A binder for this site on a Mutator family transposase from Mycobacteriaceae has to cover an exposed patch of phenylalanine and leucine side chains while accommodating the charged and polar residues around it. Burying hydrophobic surface is generally favorable, but stripping water from the neighboring charges is costly unless they find new partners.

Target sequence: MIELSEQTIIDQLVLRLMGRYPTISESTVSSVVRDVHSRYDGRPLRDFVPLFVERHAKSELEKLTATTV

Starting minibinder, 90 residues: SPMILRKLKQAREDAIEGIELDKEGPATESEVLAFVYVLRRLIREGNLKVDPKVLKEIDEAEKAAGKDPLKTLKKLLPAIKKVVAAAEAQ

Predicted complex (target, then binder):
């Protein structure tokens, strides 16, 4: 069982999404993830925050790749 | 405990969000199991009296998590609501 901080998990997510969307700059991927992540500030239960951040961020990044074709 | 109730209400809202997000991508076995774990943890930490039928629903969701995760999460949502109601009554 590995216990990682929420921020470490979010940092690793940014790296993974950079690899998945190689045409999108690191700063853009990081900004999208950070903005989505901020939607969950103050929630009393944090267990699902990284899951929801990943799903929302993927959706936003997919839109960016579709509109820049 | 007021904190346990707040966390249970958030779990209810998180399950609703998880179901809505699956319209853009599939729920996973890991997601369903995380809800099962969170519910069991909060029931234990809150020392909550919960209807055995609801506990059985949670156990069945654990068994079904790998077969059809979205369907299982949708079935788990009523169980979460019943745990919230139990916590409000206590």
């Amino acid at each position: 069982m590995i216990e990682l901080s929420e921020q470490t998990i979010i940092d690793q997510l940014v790296l993974r999404l950079m690899g998945r969307y190689p045409t999108i700059s690191e700063s853009t991927v990081s900004s999208v993830v950070r903005d989505v992540h901020s939607r969950y500030d103050g929630r009393p239960l944090r267990d699902f925050v990284p899951l929801f951040v990943e799903r929302h961020a993927k959706s936003e990044l997919e839109k960016l790749t579709a509109t820049t074709v | 405990s007021p904190m346990i109730l707040r966390k249970l209400k958030q779990a209810r809202e998180d399950a609703i969000e998880g179901i809505e997000l699956d319209k853009e991508g599939p729920a996973t076995e890991s997601e369903v199991l995380a809800f099962v774990y969170v519910l069991r943890r909060l029931i234990r930490e809150g020392n909550l009296k919960v209807d055995p039928k609801v506990l059985k629903e949670i156990d069945e969701a654990e068994k079904a998590a790998g077969k059809d995760p979205l369907k299982t999460l949708k079935k788990l949502l009523p169980a979460i609501k019943k745990v919230v109601a139990a916590a409000e009554a206590q």

All structures and effects on binding described here came from computation, with no experimental measurement. In the starting model, binder helices 1 and 2 lay across target L45, F48, L51 and F52, with target R43, D47 and R55 at the rim. Each mutation was made in the reference, meaning the best design up to that point, and compared with it.

## Step 1: R41K

Binder R41, in helix 2, formed a salt bridge with target D47. With lysine there, the design ranked lower. No reliable bound arrangement emerged, so the contacts offered no explanation, but keeping the positive charge was evidently not enough.

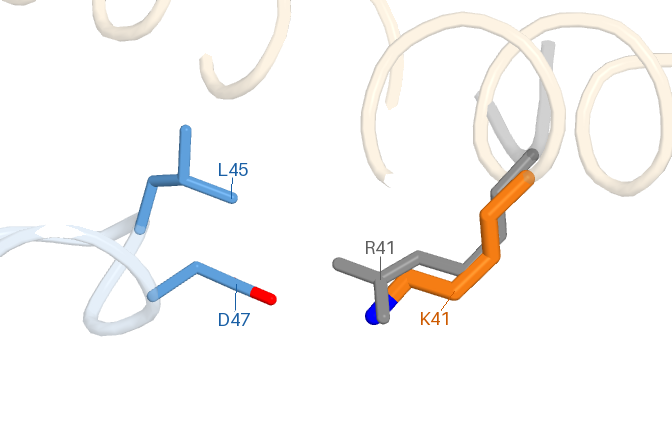
R41K beside target L45 and D47, with the old side chain in gray, the new one in orange and target residues in blue. Dashes in these pictures mark polar contacts in a single prediction; some don't hold up in repeat predictions, and the text doesn't count them.

## Step 2: E17D

In helix 1, binder E17 hydrogen-bonded to target Y40 and H56, rested against Y40 and F52, and paired with R43. Shortening it to aspartate was predicted to weaken binding, and the binder's placement became uncertain. A carboxylate with one less methylene probably could not reach the same hydrogen-bond partners.

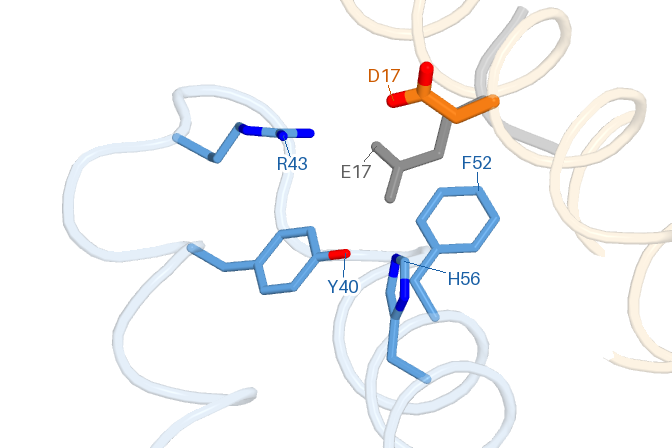
E17D among target Y40, R43, F52 and H56.

## Step 3: Q10R

Binder Q10, in helix 1, lay along the target loop at R43, P44 and L45. The arginine variant underperformed in silico and gave no dependable complex. Glutamine may have fitted this loop more closely, and a positive charge beside target R43 could have added repulsion.

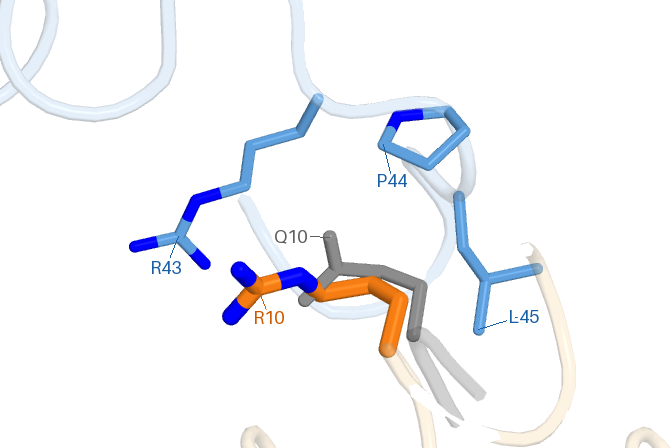
Q10R next to target R43, P44 and L45.

## Step 4: V38K

This mutation put lysine in place of binder V38, which sat in helix 2 against target L45, D47 and F48. The modelled interface deteriorated sharply, leaving no trustworthy pose. Although target D47 offered a possible charge partner, the likely problem was forcing a long, charged side chain against two hydrophobic ones.

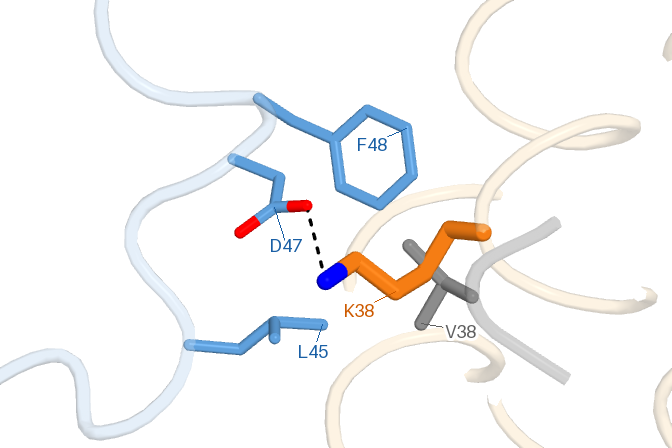
V38K with target L45, D47 and F48.

## Step 5: Q10L

Leucine replaced the binder glutamine that touched target R43, P44 and L45. This design ranked lower, and its contacts could not be assigned reliably. Together with the arginine result, that suggested a preference for glutamine's shape and neutral, polar tip beside the loop.

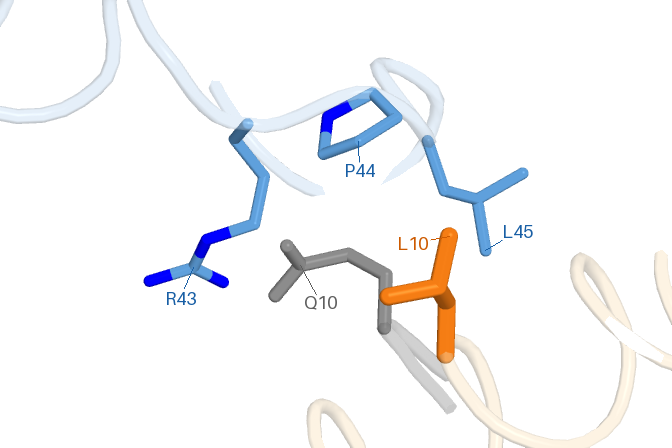
Q10L alongside target R43, P44 and L45.

## Step 6: K7V

Binder K7, in helix 1, leaned on target P44. Valine was predicted to weaken binding, with no well-defined docking. Its short, branched side chain may have lacked the reach of lysine, and valine is also less favorable in a helix.

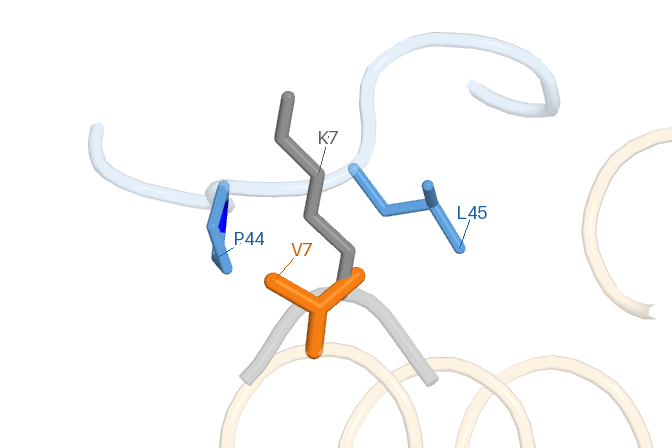
K7V near target P44 and L45.

## Step 7: R6Y

The adjacent binder residue, R6, also contacted target P44. Exchanging it for tyrosine gave a design that underperformed in silico. Aromatic rings often stack well on proline, but the model was too uncertain to show why this one did not help.

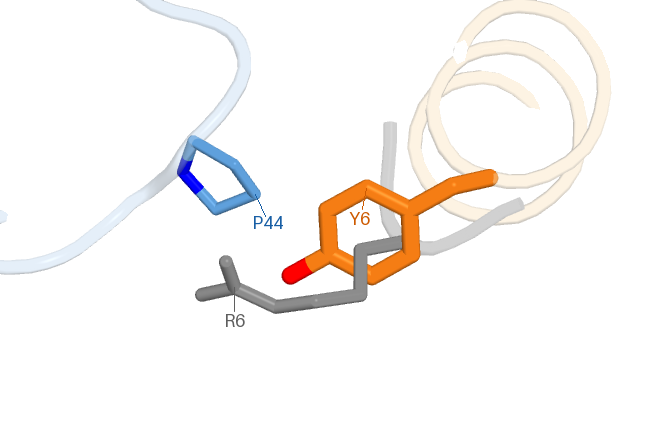
R6Y beside target P44.

## Step 8: R41Y

Here tyrosine replaced the binder arginine that paired with target D47. The variant ranked lower, so the starting design remained the reference. Without a credible pose, the effect of removing the charge could not be separated from that of adding a bulky ring.

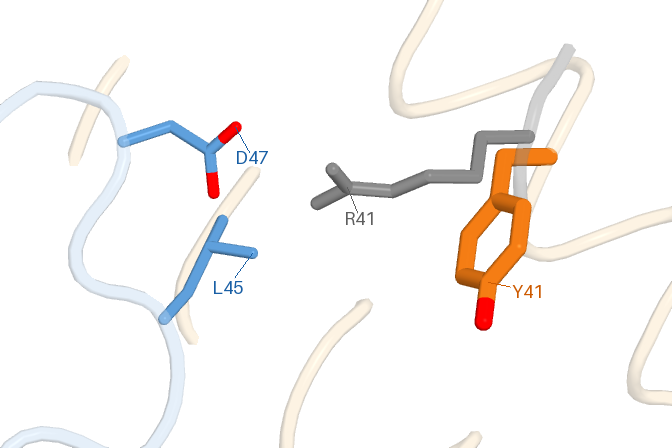
R41Y near target L45 and D47.

## Step 9: A11L

Binder A11, in helix 1, only grazed target L45. With leucine in its place, the modelled interface improved, and A11L was carried forward. The new side chain packed against both L45 and F48 of the target. It probably filled space that alanine had left open, burying more of the hydrophobic patch with a residue well suited to a helix.

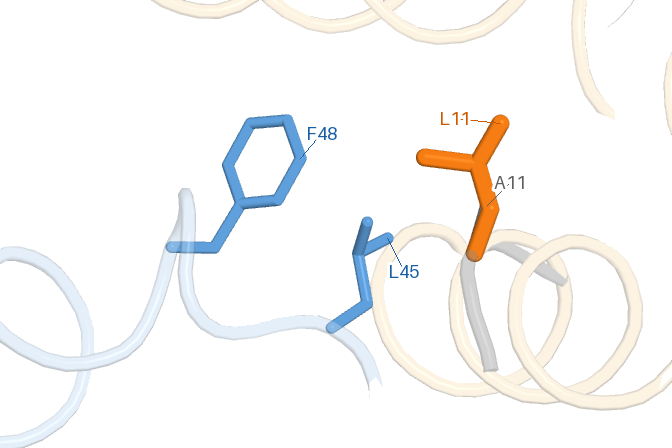
A11L with target L45 and F48.

## Step 10: D14P

Binder D14, in helix 1, made a salt bridge with target R43 and lay against F48 and F52. The proline variant ranked far below the new reference and could not be placed with confidence. Proline removed the charge and cannot donate a backbone hydrogen bond, so both the ion pair and the helix may have suffered.

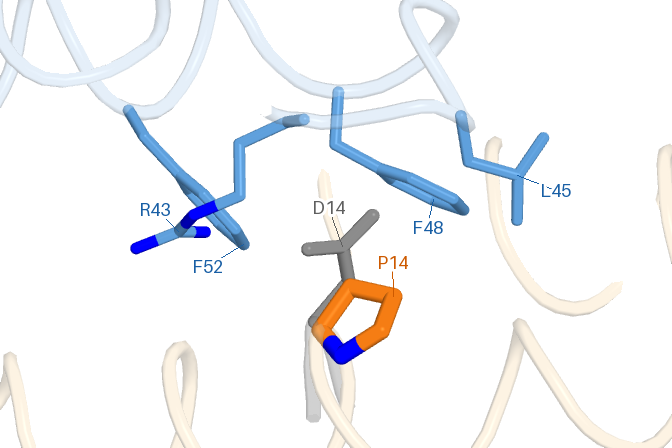
D14P among target R43, L45, F48 and F52.

## Step 11: E17F

Phenylalanine replaced binder E17, the hydrogen-bond partner of target Y40 and H56, which also contacted R43 and F52. The mutation was predicted to weaken binding greatly, and no convincing complex formed in the model. Despite the aromatic surroundings, this position seemed to need hydrogen bonding at glutamate's reach, which would also account for the aspartate result.

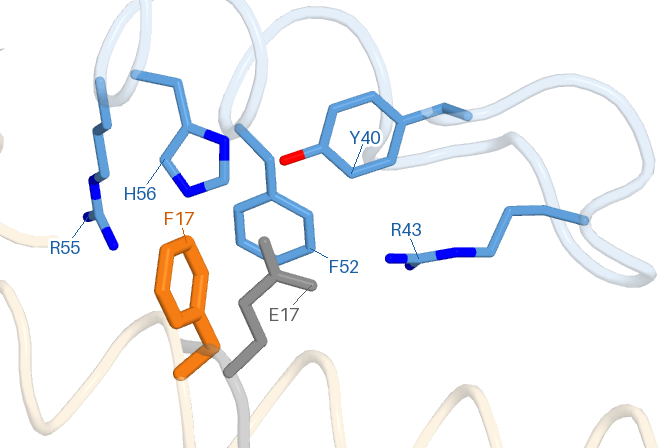
E17F surrounded by target Y40, R43, F52, R55 and H56.

## Step 12: D14M

Methionine offered a flexible, nonpolar alternative to binder D14, which touched target F48 and F52 while pairing with R43. It underperformed badly in silico. Binder M14 still contacted both rings, but the salt bridge was gone. Other contacts shifted too: binder Q10 gained a hydrogen bond to the backbone of target L45, and the backbone hydrogen bond to target R55 passed from binder P26 to G18. Since methionine is comfortable in helices, the missing charge was the likelier cause.

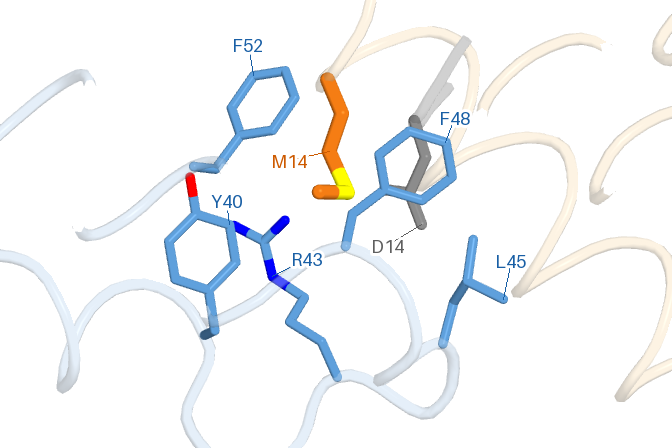
D14M with target Y40, R43, L45, F48 and F52.

## Step 13: V38P

Binder V38, nestled against target L45, D47 and F48, was changed to proline. The design ranked far lower, with its binding geometry unresolved. Proline probably distorted helix 2 where it met the patch. Alongside the lysine result, this pointed to a need for a compact hydrophobic residue that leaves the backbone intact.

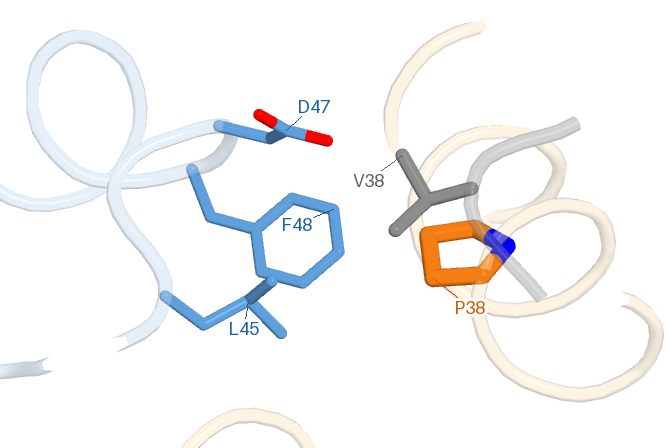
V38P beside target L45, D47 and F48.

## Step 14: R41N

Small, neutral asparagine replaced binder R41, the salt-bridge partner of target D47. Predicted binding was essentially unchanged, and the reference kept its arginine. Binder N41 made no persistent contact with the target, so the salt bridge appeared dispensable. Its loss was therefore unlikely to explain the lysine and tyrosine results, whose cause remained unclear.

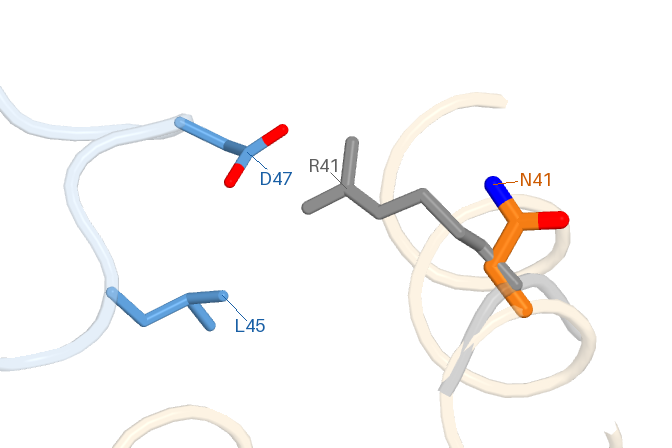
R41N next to target L45 and D47.

## Step 15: G25E

Binder G25, in the loop between helices 1 and 2, made only glancing contact with target R55. Glutamate was predicted to strengthen binding, and G25E joined A11L in the reference. Binder E25 lay against target R55 and formed a salt bridge with K58, although binder P26 lost its backbone hydrogen bond to R55. An acid at this basic edge of the site plausibly more than repaid that loss.

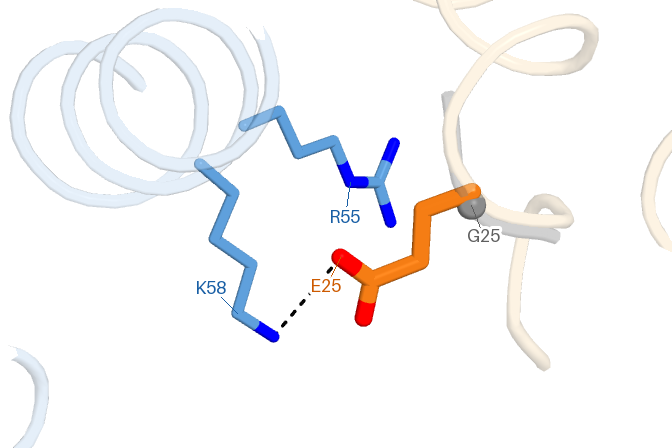
G25E with target R55 and K58.

## Step 16: D14N

Asparagine kept roughly the size and shape of binder D14, which sat on target F48 and F52 and paired with R43. The modelled interface deteriorated severely. Binder N14 retained both ring contacts without the salt bridge, and among other shifts, binder E25 lost its ion pair with target K58. So conservative a swap gave clearer evidence that the negative charge itself mattered at position 14.

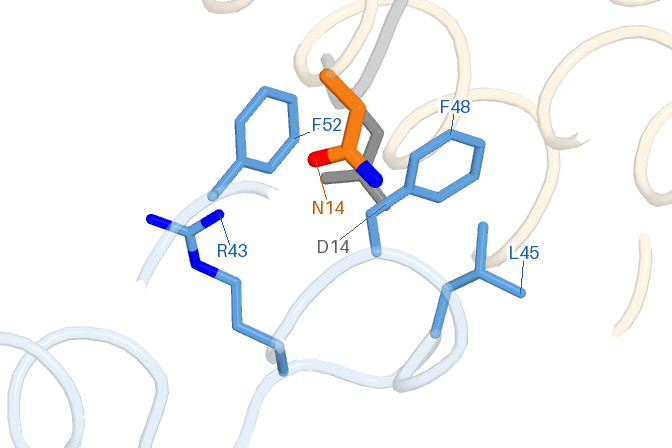
D14N near target R43, L45, F48 and F52.

## Step 17: A27I

Binder loop residue A27 just brushed target R55. The isoleucine variant outperformed the reference in silico, and A27I was kept along with A11L and G25E.

Binder I27 still hardly touched the target, so its own contacts did not explain the gain. Nearby, binder E25 and P26 gained backbone hydrogen bonds to target R55, and E25 added a salt bridge to it. Meanwhile, binder E17 lost its packing against target Y40 and its salt bridge with R43, and binder L21 lost contact with target H56. The branched side chain may have steadied the loop in a shape that suited target R55.

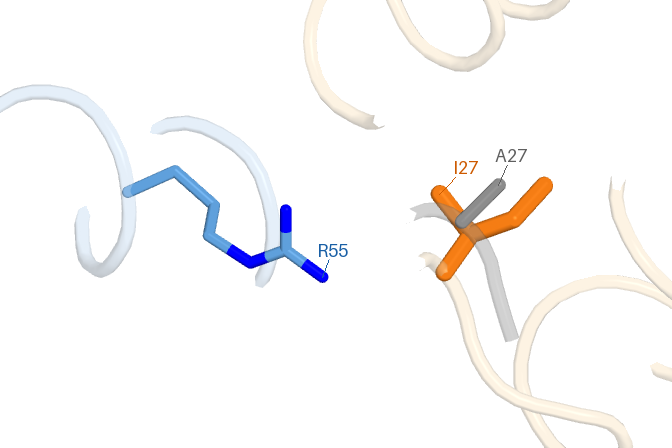
A27I beside target R55.

## Step 18: D14M

Methionine was tried again at binder position 14, now with both loop mutations present and the aspartate still contacting target R43, F48 and F52. The design ranked far lower and was not kept. Binder M14 packed against target Y40 as well as both phenylalanines, but the R43 salt bridge disappeared, as did the one between binder E25 and target R55. Extra packing apparently could not replace the carboxylate.

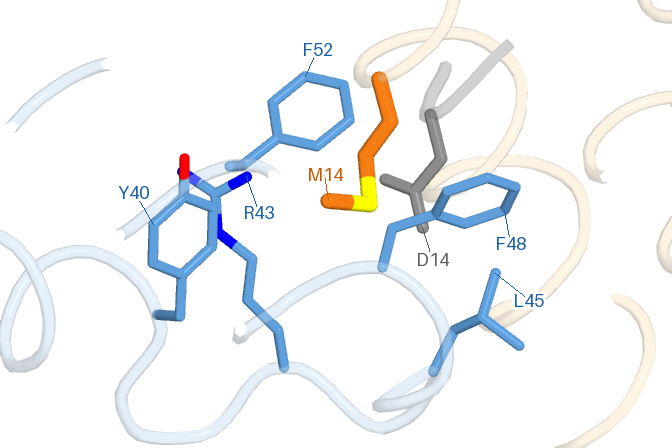
D14M among target Y40, R43, L45, F48 and F52.

## The resulting design

The best design combined A11L/G25E/A27I and ranked far higher than the start, with a confidently predicted interface.

Final sequence: SPMILRKLKQLREDAIEGIELDKEEPITESEVLAFVYVLRRLIREGNLKVDPKVLKEIDEAEKAAGKDPLKTLKKLLPAIKKVVAAAEAQ

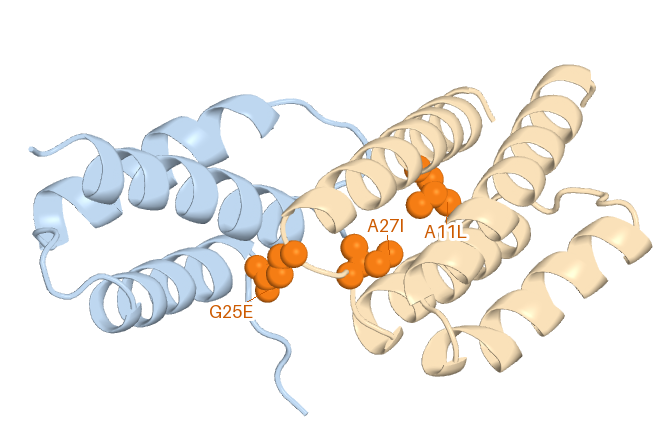
The whole final complex, with the target in pale blue, the binder in pale orange and the A11L/G25E/A27I side chains as orange spheres.

## What this target wants from a binder

The predictions favored a hydrophobic center with well-placed acids around it. Binder L11, A34, F35 and V38 covered target F48, with L11 and V38 also reaching L45, while binder L21 covered target F52. Of these binder positions, only 11 and 38 were varied, favoring leucine over alanine and valine over lysine or proline.

Among the acids, the strongest case was for binder D14 facing target R43, since every replacement was predicted to weaken binding greatly. Binder position 17 favored glutamate, long enough to reach target Y40 and H56. At target R55 and K58, the models favored an acid at binder position 25, with binder E31 also pairing with R55 and I27 apparently helping indirectly.

The predictions argued against neutralizing binder D14 or E17, shortening E17, putting lysine on the hydrophobic patch, or placing proline in the interface helices. Binder R6, K7 and Q10 were preferred to the few alternatives tried along the target loop. Binder position 41 tolerated asparagine but not lysine or tyrosine, so its salt bridge looked optional, whereas the one from binder D14 appeared to anchor the interface.